# Editing a minibinder against glycerol-3-phosphate cytidylyltransferase

The target is a bacterial glycerol-3-phosphate cytidylyltransferase, an enzyme that makes CDP-glycerol. The site combines helices and loops, mixing hydrophobic patches with charged side chains.

Target sequence: MKNQTKKVLTVGVFDFFHLGHLNVLESAKGQGDYLIVAVHDDKLNIKGIKFLYTLEERMRIVNSLRFVDEVISYERVDILVENVDFDIFVHGPDQNHQYFKKAFEWCAKNNKQIIELKRTEGISSSKLRDILNNKDI

Starting binder, 83 residues: MSLRRSPSEYKKEIVELYIELMENGMEEEFEEVLEYMKEYRKSLREVAKAIQPEKSSEIDDLLGIQYLAMMAKLLRALRKRLQ

In silico complex, binder last:
């Protein structure tokens, strides 16, 4: 039987959830039949220092989307990929640090498809960067 | 900021930041923030459309707090330029 559910895994922080995150998750769902989203558990966020939303709140927002099928948490992506049942790993172009590279190697060795999404257009990051940047304005 | 504020706390902070920015001649910079926040609000409306109907009240509350938090964040960044 070759007609099996294609499970997609994608990861992210998903704080300050906006249209850009929405577009990425919809694109990830479009790669398969069942979308698993893993939300990063940053233990420093327990004190509220780095993020607006707690882990539980970030997971709740993602889980409330119509096209998301399962939400889990993770600390390290290279460990996550070894412990989740999926067929396709979908990632953004900036998700490339050492633990992502290890995750990609594991996926290749274990016959998991890897798909890199292209950067999508949205709210101008240059305007936001200018407002947040402490330069001559 | 170590903790998320309530909507009323954010609104009070935004007013206080506005007063400080105006006293220091940052009217044009403030208008740039307002322009960005119009687009940010549109982004959040698109997110709200994608939410399961039975969850929408709960998520709308979180997105409302997020809007205020982003406004406060940008105004704090402008205030840092005065230092």

All structures and binding outcomes here are computed predictions, not measurements. Each step edits the parent, meaning the best design so far, and is compared with it.

## Step 1: Ala50 to Phe

Binder Ala50, in helix 2, rests on target Leu22 and shares a backbone hydrogen bond with target Arg66. As a result of swapping in Phe, predicted affinity drops sharply, so the parent stays.

The ring keeps both contacts and reaches target Phe67, while binder Ser43 stops packing on target Ile123. These changes don't readily explain so large a loss.

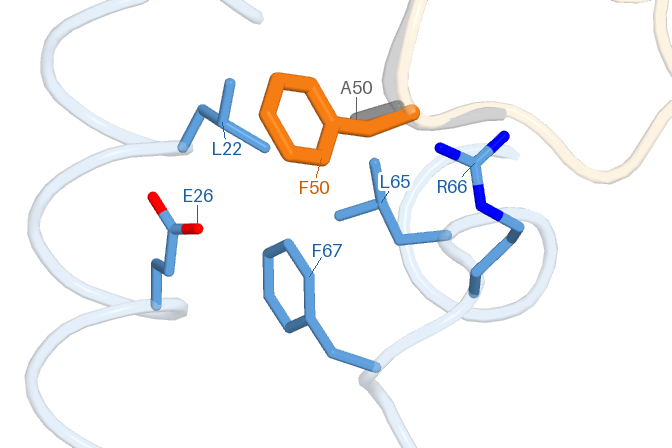
Ala50 to Phe near target Leu22, Arg66 and Phe67, with the old side chain gray, the new one orange and target residues blue. Each close-up shows one of several predicted models, with close polar atoms joined by dashes; the discussion ignores those that don't recur across predictions.

## Step 2: Leu3 to Ile, Lys49 to Tyr, Leu63 to Ile

Binder Leu3 has no steady contact, Lys49 hydrogen-bonds through its backbone to target Arg66, and Leu63 grazes target Phe17 and Tyr53. Together, these edits strongly disfavor predicted binding and are dropped.

Ile3 meets target Lys50, Tyr49 keeps the backbone bond, and Ile63 grazes only Tyr53. The contacts reveal no culprit.

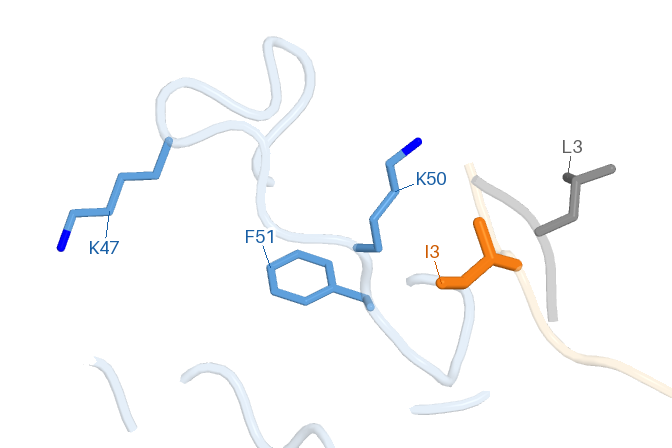
Leu3 to Ile near target Lys47, Lys50 and Phe51.

## Step 3: Leu3 to Asn

Binder Leu3 sits in the N-terminal loop without a regular partner. If it were changed to Asn, binding would probably be about the same, so Leu stays.

Asn3 packs on target Lys50, and binder Arg4 gains a hydrogen bond to the backbone of target Leu52. Extra contacts at this edge apparently add little.

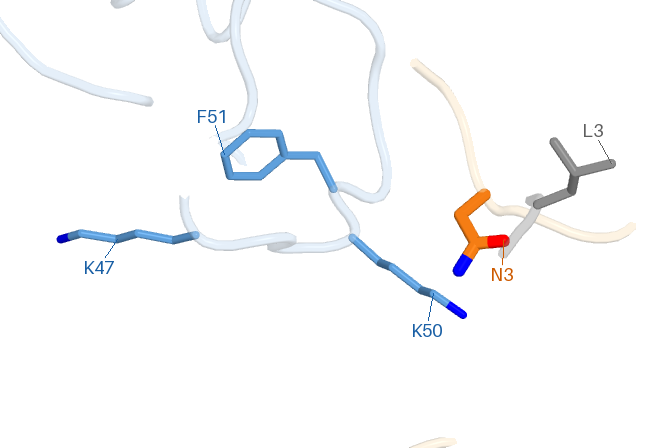
Leu3 to Asn near target Lys47, Lys50 and Phe51.

## Step 4: Leu62 to Met

Binder Leu62, in helix 3, packs on target Tyr53 and Ile61, and its backbone hydrogen-bonds to Tyr53. With Met here, predicted binding gets better, and this becomes the parent.

Met keeps those contacts and adds target Glu57. Binder Arg4 now packs on Tyr53, while binder Gln66 lets go of it. A longer, flexible, uncharged chain probably fits this greasy patch and its charged rim better.

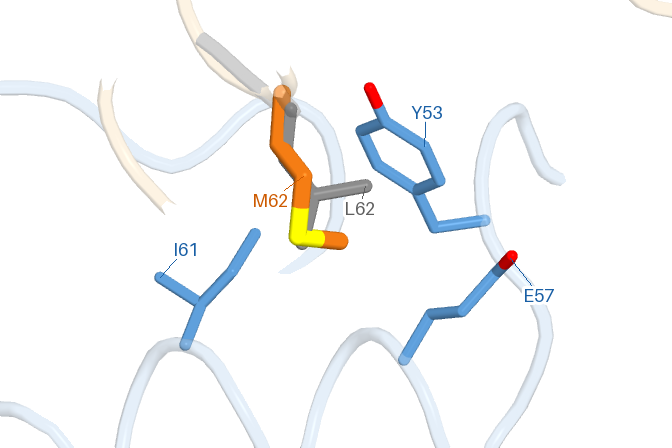
Leu62 to Met near target Tyr53, Glu57 and Ile61.

## Step 5: Glu32 to Asp

Binder Glu32, in helix 2, only brushes target Ile131. After shortening it to Asp, predicted affinity holds, and the parent is unchanged.

Asp brushes the same residue, suggesting that neither acid contributes much.

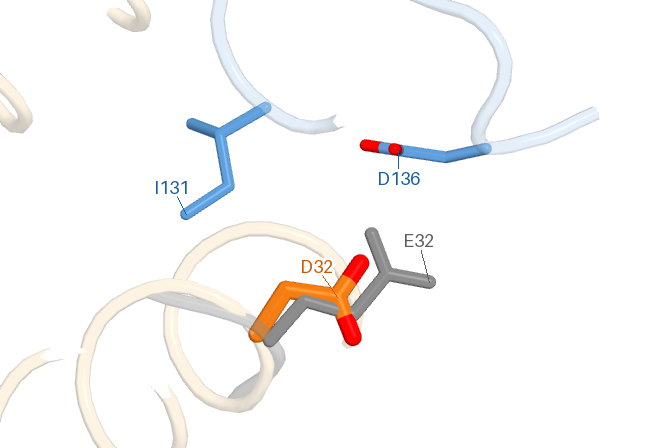
Glu32 to Asp near target Ile131 and Asp136.

## Step 6: Val33 to Arg, Lys49 to Gln, Ala50 to Val

Binder Val33 packs on target Ile131, Lys49 now just grazes target Arg66, and Ala50 contacts target Leu22 and Arg66. These helix 2 edits have a neutral influence on predicted binding and aren't kept.

Arg33 gives up Ile131 and skims target Ile137, Gln49 makes a backbone bond to Arg66, and Val50 keeps alanine's contacts. The positions may be tolerant, or gains and losses may cancel.

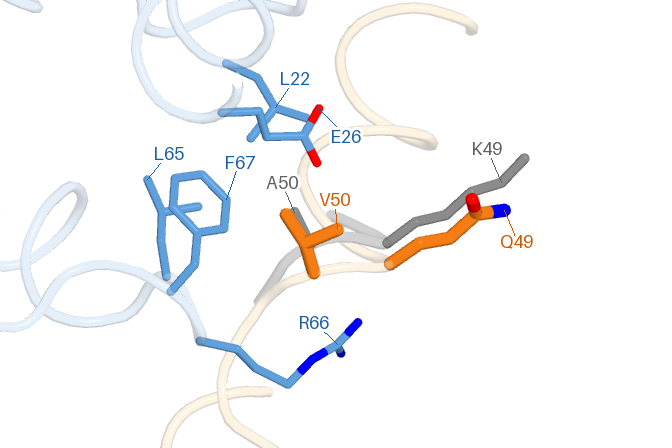
Ala50 to Val and Lys49 to Gln near target Leu22, Arg66 and Phe67.

## Step 7: Val33 to Ser, Ile51 to Trp, Ile59 to Trp

Binder Val33 touches target Ile131. Ile51, in the loop after helix 2, contacts target Ser64, Leu65 and Arg66, while Ile59 packs on target Ile61 and Ser64. If these edits were made, binding would probably be badly compromised, so the parent stands.

Ser33 has no steady contact, and Trp51 loses Leu65. Trp59 adds target Arg60 and a hydrogen bond to Ser64, but binder Gln52 loses its bond to the Leu65 backbone. Two large rings may crowd this area, though no edit is isolated.

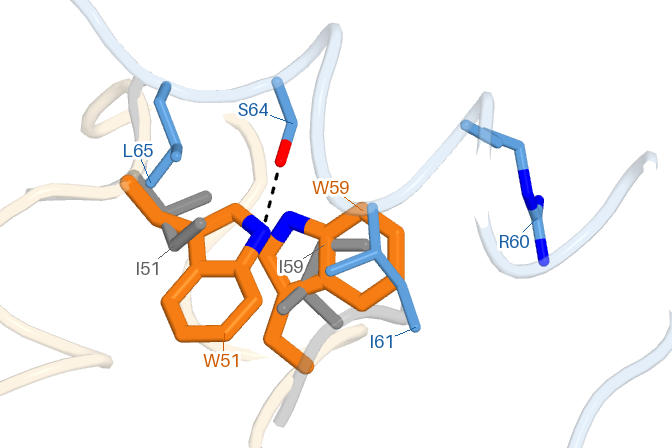
Ile51 to Trp and Ile59 to Trp near target Arg60, Ile61, Ser64 and Leu65.

## Step 8: Met62 to Asp

Binder Met62 lies against target Tyr53, Glu57 and Ile61. When it comes to Asp here, predicted binding gets much worse, and Met stays.

Asp keeps the backbone bond and forms a salt bridge with target Arg60, but loses all of methionine's packing. The ion pair probably can't repay the loss of hydrophobic cover on Tyr53 and Ile61.

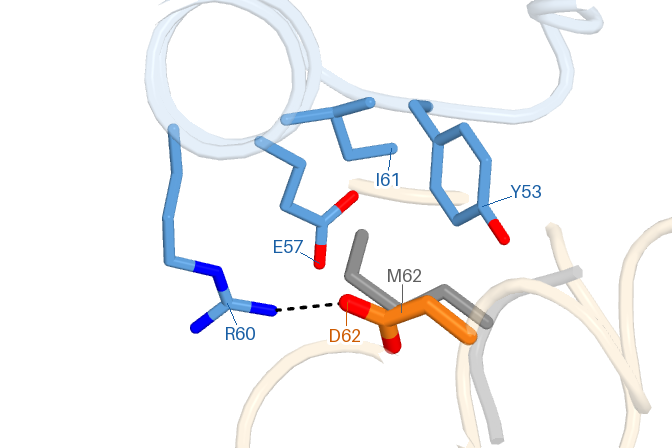
Met62 to Asp near target Tyr53, Glu57, Arg60 and Ile61.

## Step 9: Val33 to Ala

Binder Val33 leans on target Ile131. With the trim to Ala, predicted affinity is essentially level, and the edit isn't adopted.

Ala barely reaches target Leu128, but binder Glu32, Tyr36 and Arg81 gain packing on target Leu128, Leu132 and Ile131, respectively. They may be compensating.

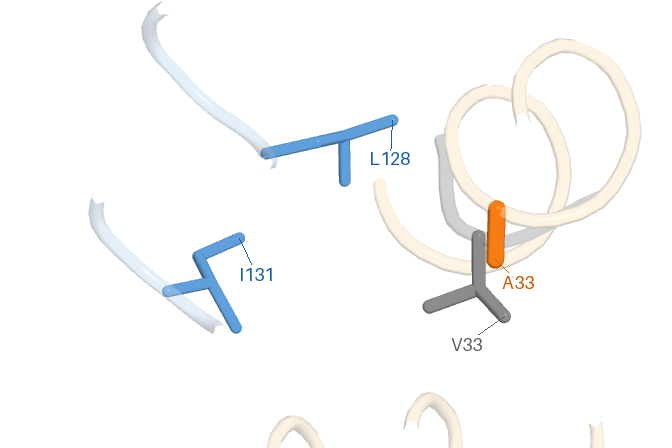
Val33 to Ala near target Leu128 and Ile131.

## Step 10: Glu29 to Lys, Ala50 to Phe, Ile65 to Tyr

Binder Glu29 has no steady contact, Ala50 touches target Leu22 and Arg66, and Ile65, in helix 3, grazes target Tyr53. This combination favors predicted binding, and all three edits enter the parent.

Lys29 still has no partner, Phe50 adds target Phe67, and Tyr65 packs on target Leu52 and Tyr53. Tyr65 plausibly helps by covering hydrophobic surface, but isn't tested alone. Phe50 made the same contacts in step 1 and fared far worse, so its effect may depend on the surrounding sequence.

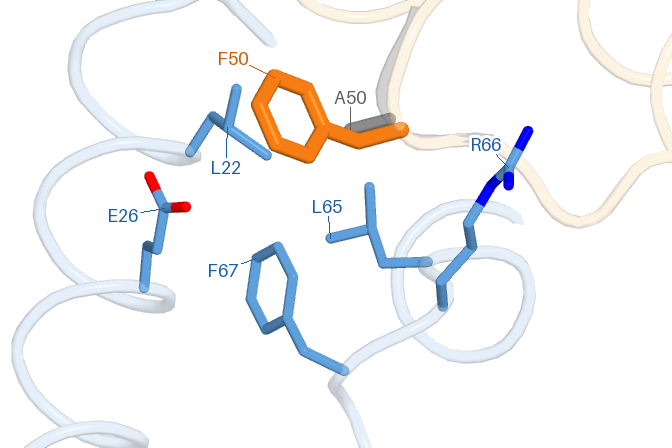
Ala50 to Phe near target Leu22, Arg66 and Phe67.

## Step 11: Leu78 to Val

Binder Leu78, late in helix 3, has no consistent target contact. If it became Val, binding would probably be little affected, so Leu remains.

Val just brushes target Ile131, and binder Ala77 picks up target Leu132. The position seems peripheral.

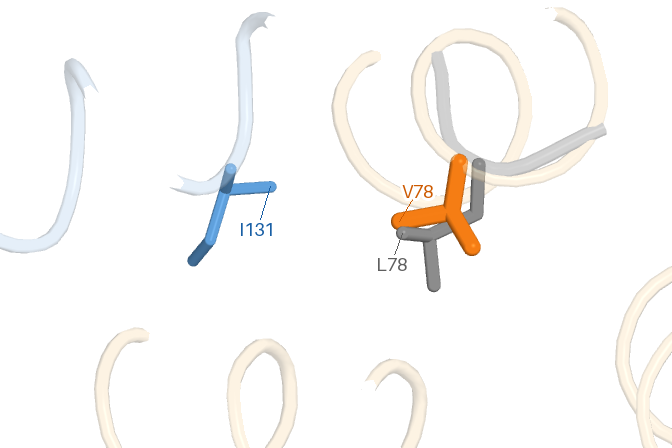
Leu78 to Val near target Ile131.

## Step 12: Gln52 to Pro, Ala69 to Val, Arg81 to Gln

Binder Gln52 hydrogen-bonds to the backbone of target Asn63, Ser64 and Leu65. Ala69 packs on target Phe16 and Leu52. Arg81 bonds to the backbone of target Asp130 and Ile131 and packs on Ile137. With these edits, predicted binding gets far worse, and none is kept.

Pro52 and Gln81 make only glancing contacts, while Val69 keeps alanine's partners. Lost hydrogen bonds are a plausible cause: proline has neither a side-chain amide nor a backbone NH to donate.

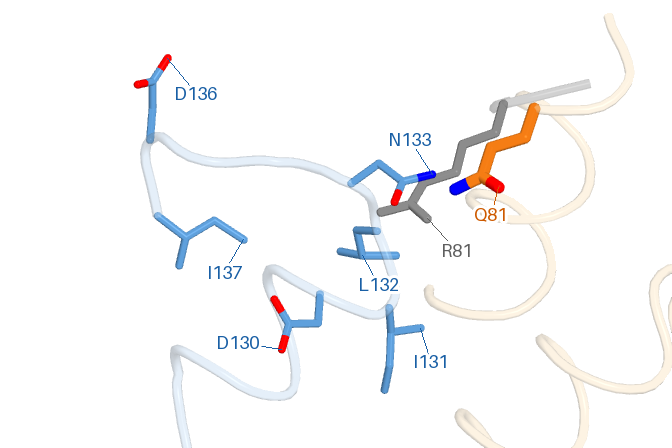
Arg81 to Gln near target Asp130, Ile131 and Ile137.

## Step 13: Glu32 to Ala, Val47 to Ala, Gln66 to Val

Binder Glu32 grazes target Ile131, and Val47 packs on target Phe17 and His18. Gln66 packs on target Phe16 and Leu52 and hydrogen-bonds to the Phe17 backbone. As a result of these edits, predicted affinity falls steeply, and the parent stays.

Ala32 packs on Ile131, and Ala47 loses His18. Val66 adds target Tyr53 but can't make glutamine's hydrogen bond. Thinner packing and that missing bond could both contribute.

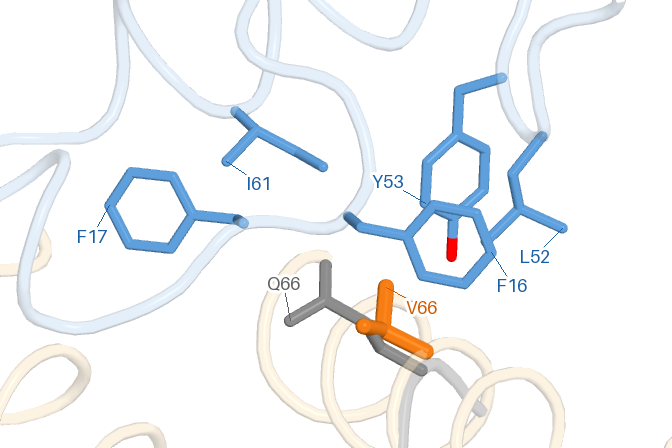
Gln66 to Val near target Phe16, Phe17, Leu52 and Tyr53.

## Step 14: Ile51 to Val, Gln52 to Pro, Ala69 to Val

Binder Ile51 packs on target Ser64, Gln52 bonds to the target backbone from Asn63 to Leu65, and Ala69 faces target Phe16 and Leu52. This set disfavors predicted binding and is discarded.

Both valines keep the old partners, while Pro52 again loses the hydrogen bonds. As in step 12, binder Arg4 stops packing on Leu52. Proline is the likelier suspect, but it never appears without Val69.

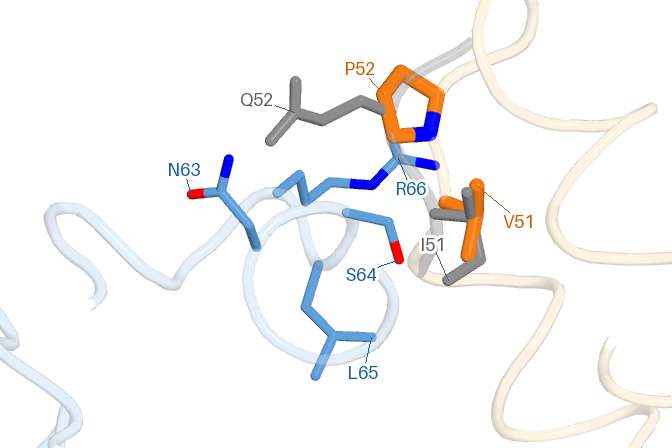
Gln52 to Pro and Ile51 to Val near target Asn63, Ser64, Leu65 and Arg66.

## Step 15: Met62 to Arg

Binder Met62 covers target Tyr53, Glu57 and Ile61. If Arg replaced it, binding would probably be compromised, so Met is retained.

Arg forms a salt bridge with Glu57 and still packs on Ile61, but stops packing on Tyr53 and sits near the like charge of target Arg60. Keeping some packing may explain why it costs less than Asp.

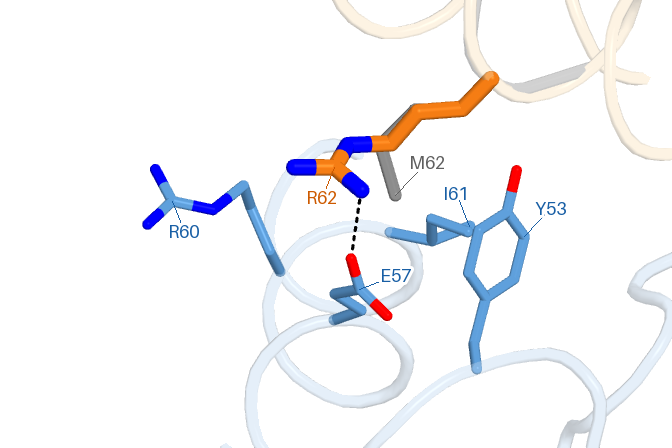
Met62 to Arg near target Tyr53, Glu57, Arg60 and Ile61.

## Step 16: Arg81 to Gln

Binder Arg81 bonds to the backbone of target Asp130 and Ile131 and rests on Ile137. With Gln alone, predicted binding stays about where it was, and the parent is kept.

Gln merely grazes Ile131, so those bonds look dispensable. That points toward Pro52 or Val69 in step 12.

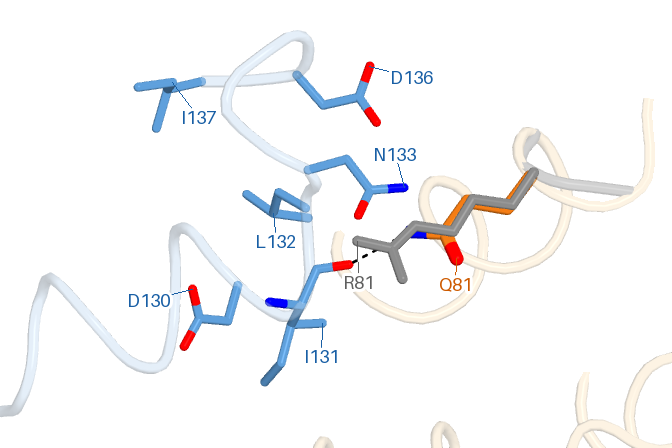
Arg81 to Gln near target Asp130, Ile131 and Ile137.

## What this target wants

The best design comes from step 10 and carries Glu29 to Lys, Ala50 to Phe, Leu62 to Met and Ile65 to Tyr. It is predicted to bind better than the start, with a confidently modelled interface.

Final sequence: MSLRRSPSEYKKEIVELYIELMENGMEEKFEEVLEYMKEYRKSLREVAKFIQPEKSSEIDDMLGYQYLAMMAKLLRALRKRLQ

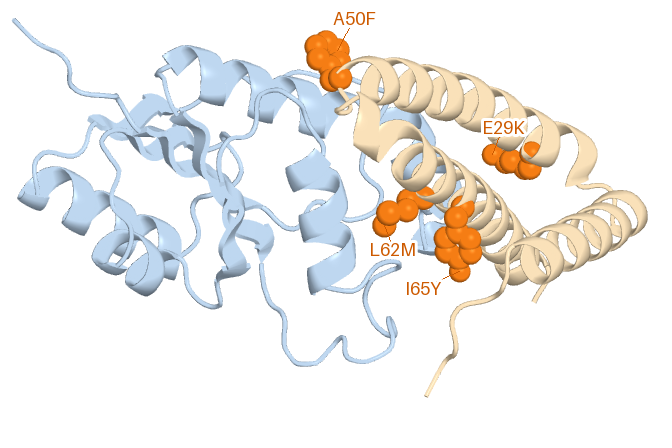
The final complex, with the target pale blue, the binder pale orange and side chains that differ from the start as orange spheres.

The predictions most clearly favor an uncharged, hydrophobic side chain at binder position 62, covering target Tyr53 and Ile61. Met beats Leu, while Asp and Arg lose ground despite their salt bridges. Tyr65 over target Leu52 and Tyr53, and Phe50 against target Leu22 and Phe67, are favored only as part of a combination with Lys29.

Grouped edits suggest keeping binder Gln52 and Gln66 for their hydrogen bonds to the target backbone, Val47 against target Phe17 and His18, and a small residue at 69. They also argue against proline at 52 and paired tryptophans at 51 and 59.

Binder positions 3, 32, 33, 78 and 81 tolerate the single edits tried. The predictions favor preserving the central packing and hydrogen bonds over adding contacts at these edges.